# Mutations in a minibinder against a Deinococcus DUF7668 protein

The target is a DUF7668 domain-containing protein from Deinococcus.

Target sequence, possibly a single domain: MQHITESQLKAEIKAIISLLVEENYRAIQVQNILPYGNIFVLIERIQQYPGHITMPPDRAFDDLEFIEFEVTEDNFFFQAELNLWFDNQESDLTASFLPSTDQAKSLICLYDLHVL

Starting binder sequence: MKIYALRIKLKGYYFYLEGEADNAEEAADLFFGEIEDYIKKKGLDELLERLRRRRRRFIKRFEKQ

A model of the two together, with the target as the first chain:
């Protein structure tokens, strides 16, 4: 039974959020962090949201939410979610994360941004 | 008949359920139902809405499989 540990999940999500906060979209493309999506759509959704994206406090990553559903040892549904922060305030713009398409490089990837 | 498992973290609460079912859809319905019943019994109304939202997004992904 192999699962993403909560510690690994927190670390990888924090790294991805850092790239968004730094507006380092090149790294997002090079590292294949958005394999299901379009980088220009991602940028547009962030830029259209009121305020300026900021790094969540550490406790926000401790409170990340997830679902893991095991169908077989080799077949899992997994999804995690975390609200983005703007002007140092938690927003309703939510980032969703799925298992990575390239597990050799990372455990999770960014799936989409959506409003609650 | 297979053994299924569900693990969920919502606002600092952890839930883990494991059990047999004829298929994944049946297992998921049973597990989410049990968690919902627990939340209602404990009067955790805010957690109930979060659970239902998570269930809806999970089902959408599951149906596209």
């Amino acid at each position: 039974m192999q699962h993403i540990t909560e510690s690994q999940l927190k670390a990888e999500i924090k790294a991805i959020i850092s790239l968004l906060v730094e507006e380092n979209y090149r790294a997002i493309q090079v590292q294949n962090i958005l394999p299901y999506g379009n980088i220009f759509v991602l940028i547009e959704r962030i830029q259209q949201y009121p305020g300026h994206i900021t790094m969540p406090p550490d406790r926000a990553f401790d409170d990340l939410e997830f679902i893991e559903f095991e169908v077989t040892e080799d077949n899992f549904f997994f999804q995690a979610e975390l609200n983005l922060w703007f002007d140092n305030q938690e927003s309703d713009l939510t980032a969703s994360f799925l298992p990575s398409t390239d597990q050799a490089k990372s455990l999770i990837c960014l799936y989409d941004l959506h409003v609650l | 008949m297979k053994i299924y498992a569900l693990r969920i973290k919502l606002k600092g609460y952890y839930f883990y359920l494991e059990g047999e079912a004829d298929n994944a859809e049946e297992a998921a319905d049973l597990f989410f139902g049990e968690i919902e019943d627990y939340i209602k019994k404990k009067g955790l109304d805010e957690l109930l809405e979060r659970l239902r939202r998570r269930r809806r997004r999970f089902i959408k992904r599951f149906e596209k499989q």

The structures and binding effects described here, however plausible, are computed predictions and have not been measured.

## Phe31Leu and Arg57Ser

The first candidate has leucine in place of binder Phe31 and serine in place of Arg57, and predicted affinity increases. On the binder's first helix, Leu31 only grazes target Phe69, which the original ring lay against. On the second helix, serine gives up arginine's salt bridges to target Glu81 and Asp112 and hydrogen-bonds to Gln79 and Glu81. A small polar group may suit this site, though neither mutation is tested alone. This candidate becomes the parent sequence.

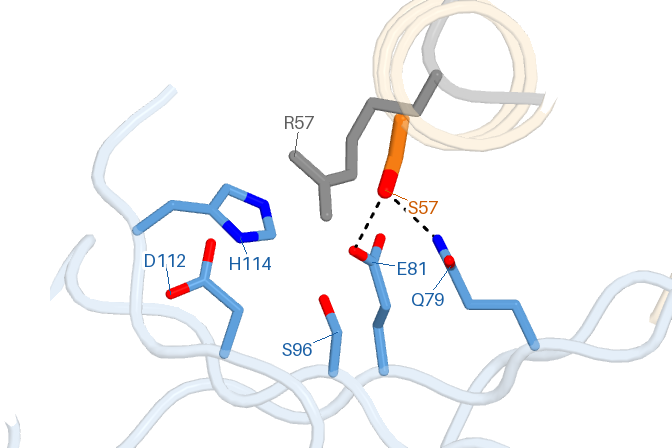
Arg57Ser, with the old side chain gray, the new one orange, and target Gln79, Glu81, Ser96, Asp112 and His114 blue. Throughout, dashed lines are the polar contacts of just the one model drawn; the description keeps to bonds found in a majority of the models.

## Leu10His and Phe58Trp

With histidine in place of binder Leu10 and tryptophan in place of Phe58, predicted affinity falls sharply. No reliable binding arrangement emerges. In the parent sequence, Leu10 on the first strand brushes target Glu65, while Phe58 rests against target Ile67, Phe69 and Phe77. Tryptophan may be too bulky there, but histidine could equally be responsible.

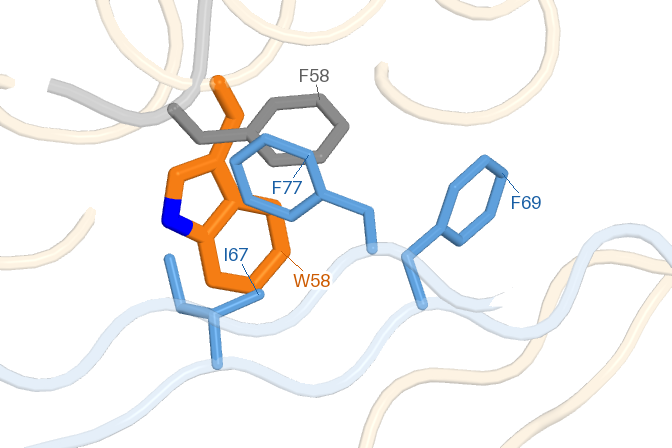
Phe58Trp laid onto the parent's pose, beside target Ile67, Phe69 and Phe77.

## Ala5Ile and Leu6Ile

Isoleucine in place of both Ala5 and Leu6, in the binder's first strand, gives a large predicted loss. Ile5 retains the backbone hydrogen bond with target Glu70, and Ile6 reaches target Ile67 as well as Phe69. These contacts do not explain the loss.

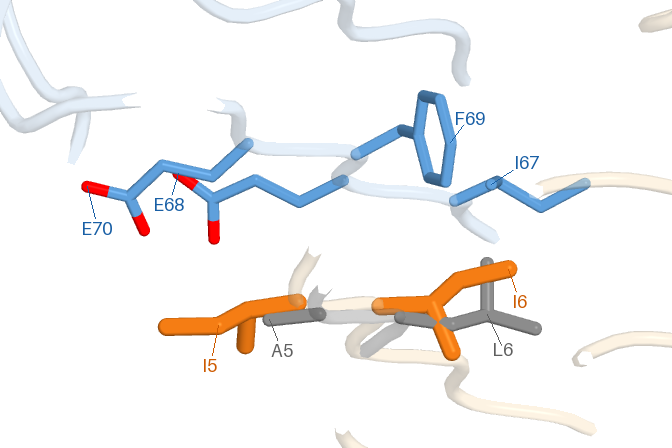
Ala5Ile and Leu6Ile with target Ile67, Glu68, Phe69 and Glu70.

## Ser57Arg and Phe58Val

Arginine in place of binder Ser57, together with valine in place of Phe58, is disfavored by the calculation. Arginine recovers its salt bridge to target Glu81 and hydrogen-bonds to Gln79. Valine still touches target Phe69 and Phe77 but no longer Ile67, so it may underfill the hydrophobic patch.

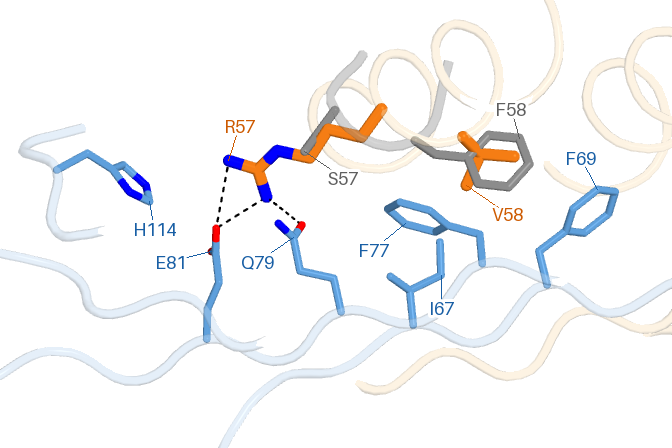
Ser57Arg and Phe58Val, with the old binder laid onto the new pose, near target Ile67, Phe69, Phe77, Gln79, Glu81 and His114.

## Leu10Lys and Arg53Ala

Predicted affinity decreases greatly with lysine in place of binder Leu10 and alanine in place of Arg53. The complex cannot be modelled with confidence. Lysine might seem a natural partner for target Glu65, but it replaces a hydrophobic residue that may support the binder's fold. Alanine also removes the long side chain that lay against target Leu116.

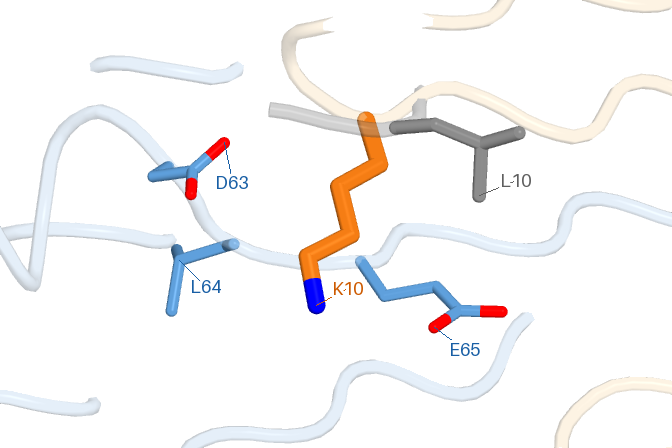
Leu10Lys near target Asp63, Leu64 and Glu65.

## Ile8Met and Leu31Thr

This candidate carries methionine in place of binder Ile8 and threonine in place of Leu31, and predicted affinity falls. Met8 keeps the first strand's contact with target Ile67, and Thr31, like leucine, scarcely reaches target Phe69. The mutated residues' contacts offer no clear reason for the decline.

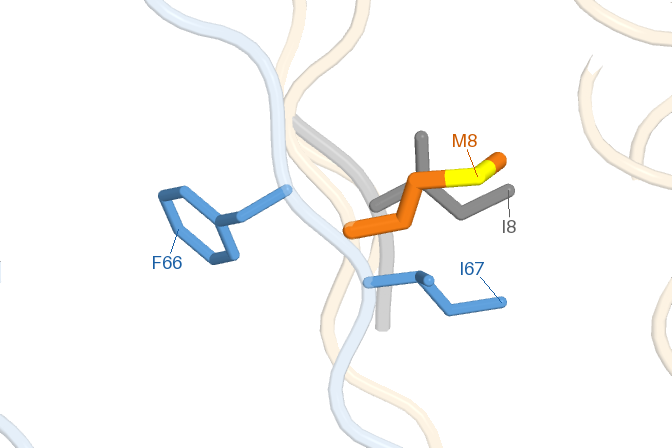
Ile8Met beside target Phe66 and Ile67.

## Phe32Tyr and Arg54Lys

Tyrosine in place of binder Phe32 and lysine in place of Arg54 bring a large predicted loss. Lysine preserves the salt bridges to target Glu65 and Glu81, but loses arginine's contact with target Ile67, and tyrosine retains only a glancing touch there. Poorer coverage of Ile67 may matter more than conserved charge.

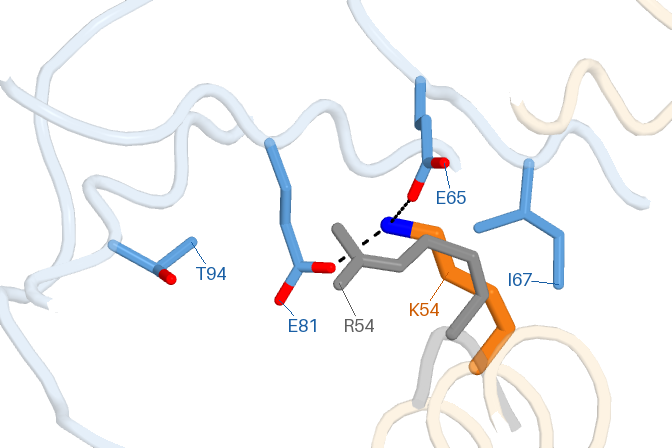
Arg54Lys with target Glu65, Ile67, Glu81 and Thr94.

## Lys11Arg and Ser57Thr

With arginine in place of binder Lys11 and threonine in place of Ser57, predicted affinity decreases. Arg11, in a loop, gains a salt bridge to target Asp63 but lies near the binder's own Arg59, where repulsion may offset the gain. Threonine keeps serine's hydrogen bond to target Gln79 and loses the one to Glu81.

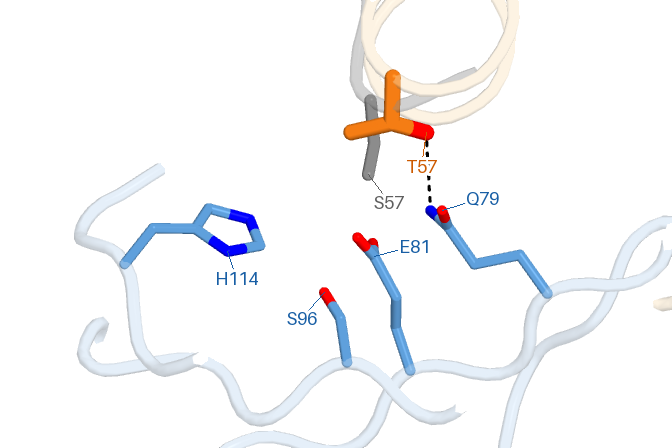
Ser57Thr with target Gln79, Glu81, Ser96 and His114.

## Leu6Arg and Lys11Leu

The calculation strongly disfavors arginine in place of binder Leu6 combined with leucine in place of Lys11. Leu11 keeps the backbone hydrogen bond to target Glu65. Arg6 abandons target Phe69 and pairs through its backbone with Glu68, while binder Ala5 loses Glu70 and binder Lys2 pairs with Thr72. The strand appears to slip along the target, perhaps because a charge fits poorly in leucine's hydrophobic site.

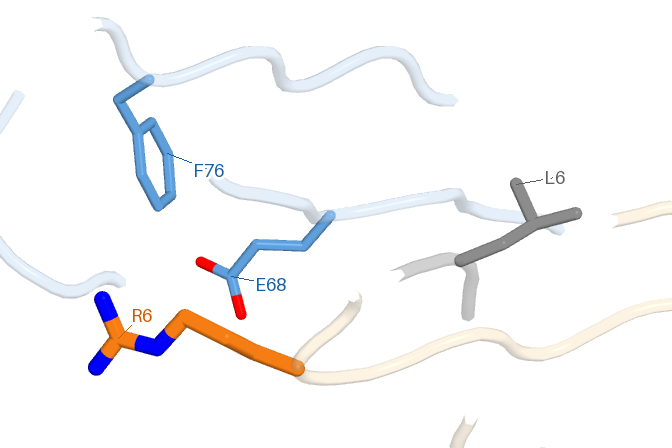
Leu6Arg, with the old binder laid onto the new pose, near target Glu68 and Phe76.

## Leu31Gln and Ser57Pro

Predicted affinity falls steeply for glutamine in place of binder Leu31 and proline in place of Ser57. Position 31 remains marginal to target Phe69. Proline cannot reproduce serine's hydrogen bonds to target Gln79 and Glu81 and, lacking a backbone amide hydrogen, may also distort the second helix.

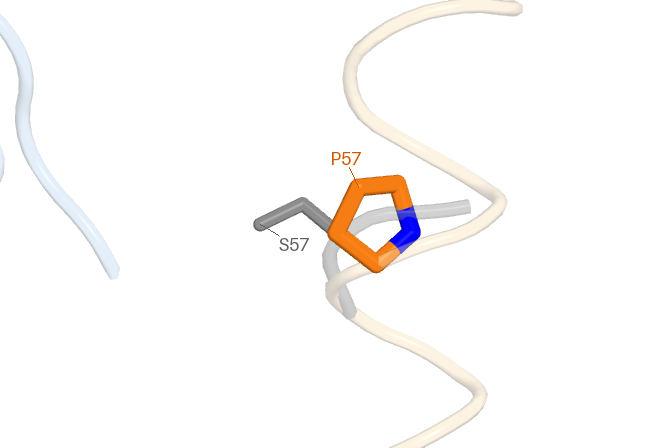
Ser57Pro, with the old binder laid onto the new pose and no target residue close enough to draw.

## Lys9Tyr and Ala28Val

Tyrosine in place of binder Lys9 and valine in place of Ala28 produce a large predicted loss. The model finds no dependable placement for the binder. In the parent sequence, Ala28 only skims target Phe69, whereas Lys9 forms a salt bridge with target Glu6 and hydrogen-bonds to the backbone of Asp62 and Leu64. A neutral ring is probably a poor substitute in this acidic corner.

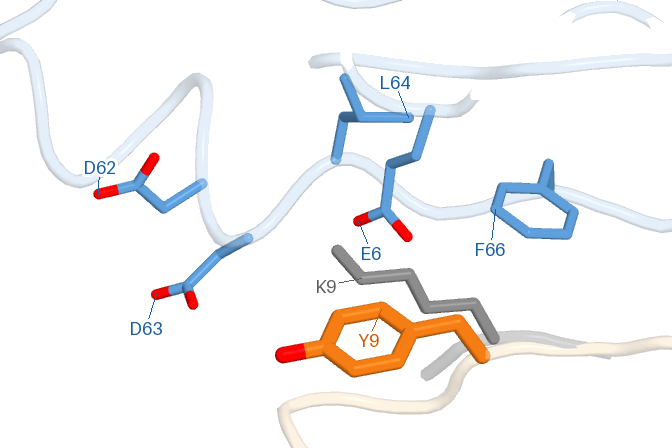
Lys9Tyr laid onto the parent's pose, among target Glu6, Asp62, Asp63, Leu64 and Phe66.

## Ile8Met and Ala24Phe

With methionine in place of binder Ile8 and phenylalanine in place of Ala24, predicted affinity decreases. Met8 still meets target Ile67, and position 24, on the first helix, exchanges target Val71 for Phe69. The contacts leave the loss unexplained, although both candidates containing Met8 fare worse than their parent.

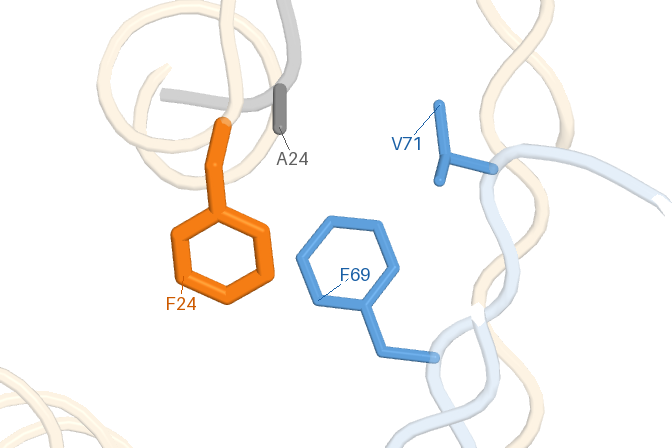
Ala24Phe with target Phe69 and Val71.

## Leu31Val and Arg50Trp

Valine in place of binder Leu31 and tryptophan in place of Arg50 are strongly disfavored by the calculation. Val31 stays at the fringe of target Phe69. Tryptophan lies against target Glu65 and hydrogen-bonds to it, but cannot supply arginine's salt bridge. Binder Lys11 also loses its backbone bond to Glu65, suggesting a looser hold on this end of the target strand.

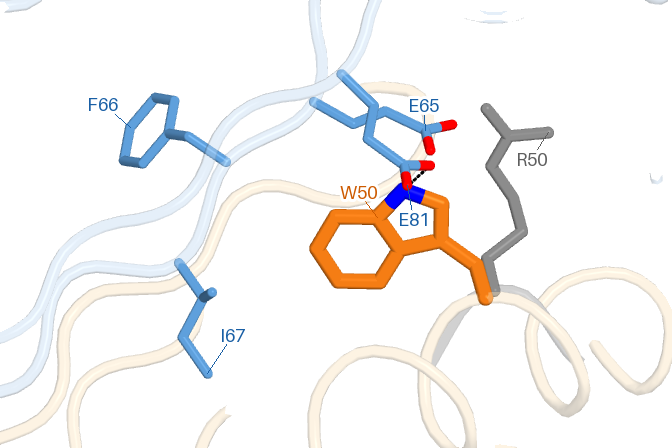
Arg50Trp, with the old binder laid onto the new pose, near target Glu65, Phe66, Ile67 and Glu81.

## Arg7His and Leu10Ala

Predicted affinity falls markedly with histidine in place of binder Arg7 and alanine in place of Leu10. No trustworthy complex is obtained. Histidine, shorter and mostly neutral, is unlikely to replace arginine's salt bridge to target Glu68. Yet every candidate replacing Leu10 lacks a reliable pose, so that leucine may matter more than its slight target contact suggests.

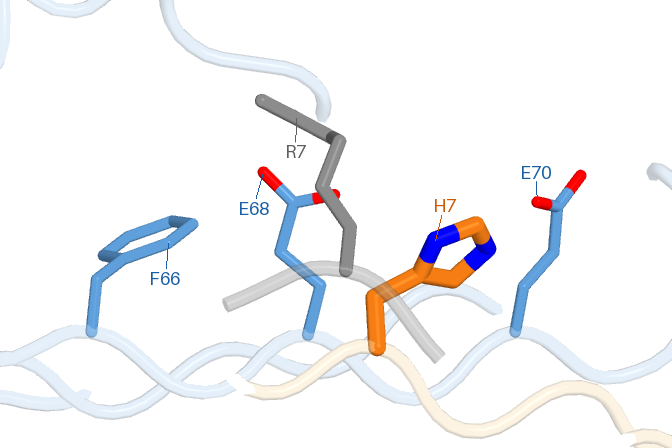
Arg7His beside target Phe66, Glu68 and Glu70.

## Lys2Ser and Lys9His

Serine in place of binder Lys2 and histidine in place of Lys9 give a large predicted loss. Position 2 touches the target only lightly with either residue. His9 keeps the backbone pairing with target Phe66 but loses the Glu6 salt bridge and the hydrogen bond to the Asp62 backbone. As with tyrosine, the result suggests a need for lysine's reach and charge.

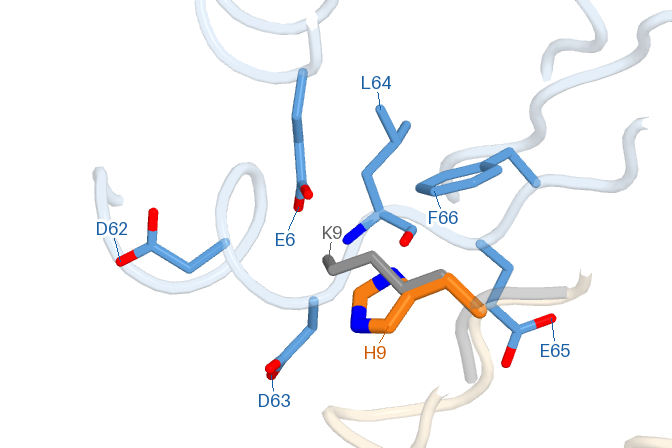
Lys9His among target Glu6, Asp62, Asp63, Leu64, Glu65 and Phe66.

## Ala24Pro and Ala28Ile

With proline in place of binder Ala24 and isoleucine in place of Ala28, predicted affinity rises. Position 24 shifts its contact from target Val71 to Phe69, and Ile28 settles against the same ring, which alanine hardly reached. Proline is often tolerated near the start of a helix, and together these nonpolar side chains probably enclose Phe69 more snugly. Fit seems to count for more than bulk, since the candidates with Phe24 or Val28, each alongside another mutation, are disfavored. Both mutations enter the parent sequence.

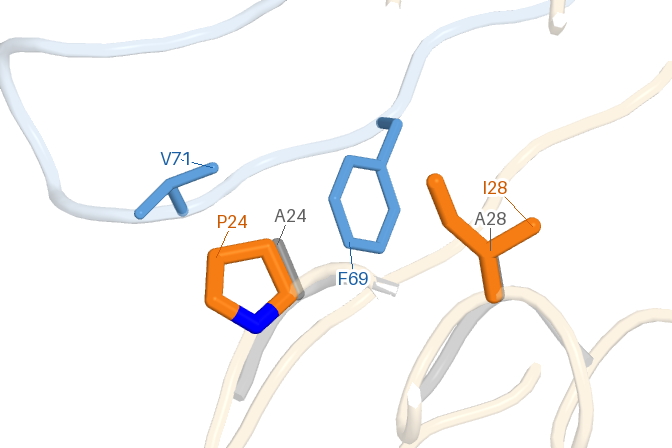
Ala24Pro and Ala28Ile with target Phe69 and Val71.

## Arg53Tyr and Arg61Asn

Tyrosine in place of binder Arg53 and asparagine in place of Arg61, both on the second helix, yield a predicted gain. Tyrosine maintains the contact with target Leu116, offering it a less polar surface. Asparagine trades a hydrogen bond to the target Phe78 backbone for bonds to Gln79 and Tyr111, while still touching Leu98. Binder Phe58 now reaches target Phe78, and binder Gln65 reaches Pro99, suggesting a better-seated helix. The pair is carried forward.

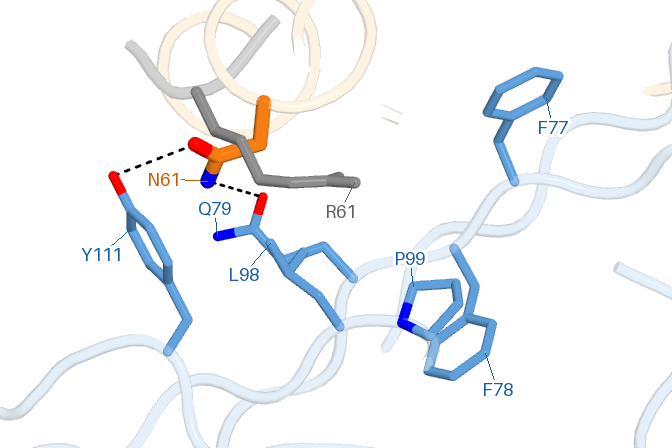
Arg61Asn with target Phe77, Phe78, Gln79, Leu98, Pro99 and Tyr111.

## Tyr53Trp and Arg54Phe

Predicted affinity is essentially unchanged with tryptophan in place of binder Tyr53 and phenylalanine in place of Arg54. Tryptophan touches target His114 as well as Leu116. Phenylalanine forfeits the salt bridges to target Glu65 and Glu81 but spreads across both residues and onto Phe66, Ile67 and Gln79, while binder Arg50 picks up Glu81. Broader packing may balance the lost charge. The parent sequence is retained.

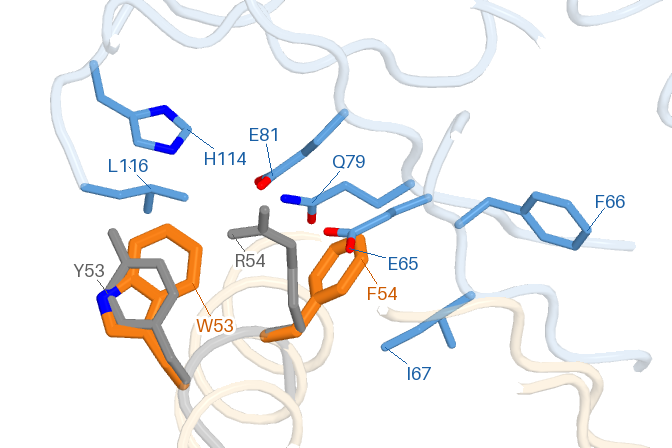
Tyr53Trp and Arg54Phe with target Glu65, Phe66, Ile67, Gln79, Glu81, His114 and Leu116.

## Tyr14Phe and Phe58Tyr

With phenylalanine in place of binder Tyr14 and tyrosine in place of Phe58, predicted affinity decreases sharply. Position 14, on the second strand, has little target contact either way. Tyr58 keeps its hydrophobic neighbors and adds hydrogen bonds to the backbone of target Phe69 and Phe77. The contacts alone do not explain the loss, but burying a hydroxyl may cost more than those bonds return.

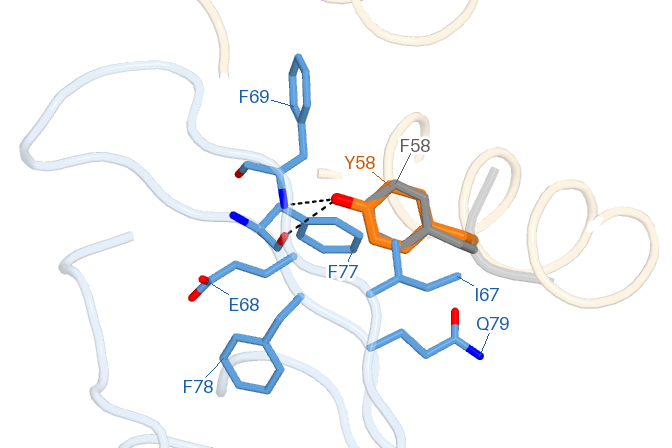
Phe58Tyr with target Ile67, Glu68, Phe69, Phe77, Phe78 and Gln79.

## What the predictions favor

The best design carries Pro24, Ile28, Leu31, Tyr53, Ser57 and Asn61. Its interface is confidently modelled, and its predicted affinity is far above that of the starting binder.

Final binder sequence: MKIYALRIKLKGYYFYLEGEADNPEEAIDLLFGEIEDYIKKKGLDELLERLRYRRRSFIKNFEKQ

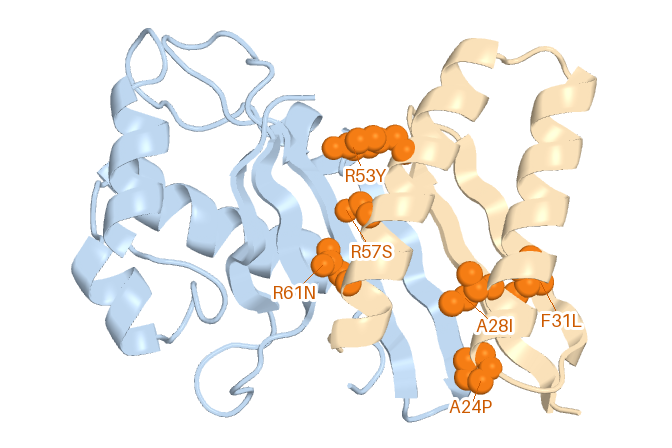
The final complex, with the target pale blue, the binder pale orange, and side chains that differ from the start as orange spheres.

Because mutations come in pairs, preferences at single positions remain inferences. The predictions favor a binder strand that pairs with the target's backbone, through binder Ala5, Arg7 and Lys9 opposite target Glu70, Glu68 and Phe66. Long, positive side chains suit the acidic surroundings: binder Arg7 for target Glu68, Lys9 for Glu6, and Arg50 for Glu65. Binder Arg54 bridges target Glu65 and Glu81, although phenylalanine is tolerated there alongside Trp53.

The target's hydrophobic center, Ile67, Phe69 and Phe77, calls for closely fitted nonpolar residues: binder Leu6, Ile8, Pro24, Ile28, Phe32, Phe58 and Phe62. Binder Leu10 and Leu31 also seem worth keeping despite their modest target contacts. Further along the second helix, the predictions favor an aromatic residue at 53 against target Leu116, and small, neutral hydrogen-bonding residues at 57 and 61 facing target Gln79 and, for 61, Tyr111.

They argue against charge at binder position 6, rings in place of Arg7, Lys9 or Arg50, proline at 57, an added hydroxyl on Phe32 or Phe58, and a larger or smaller residue at 58.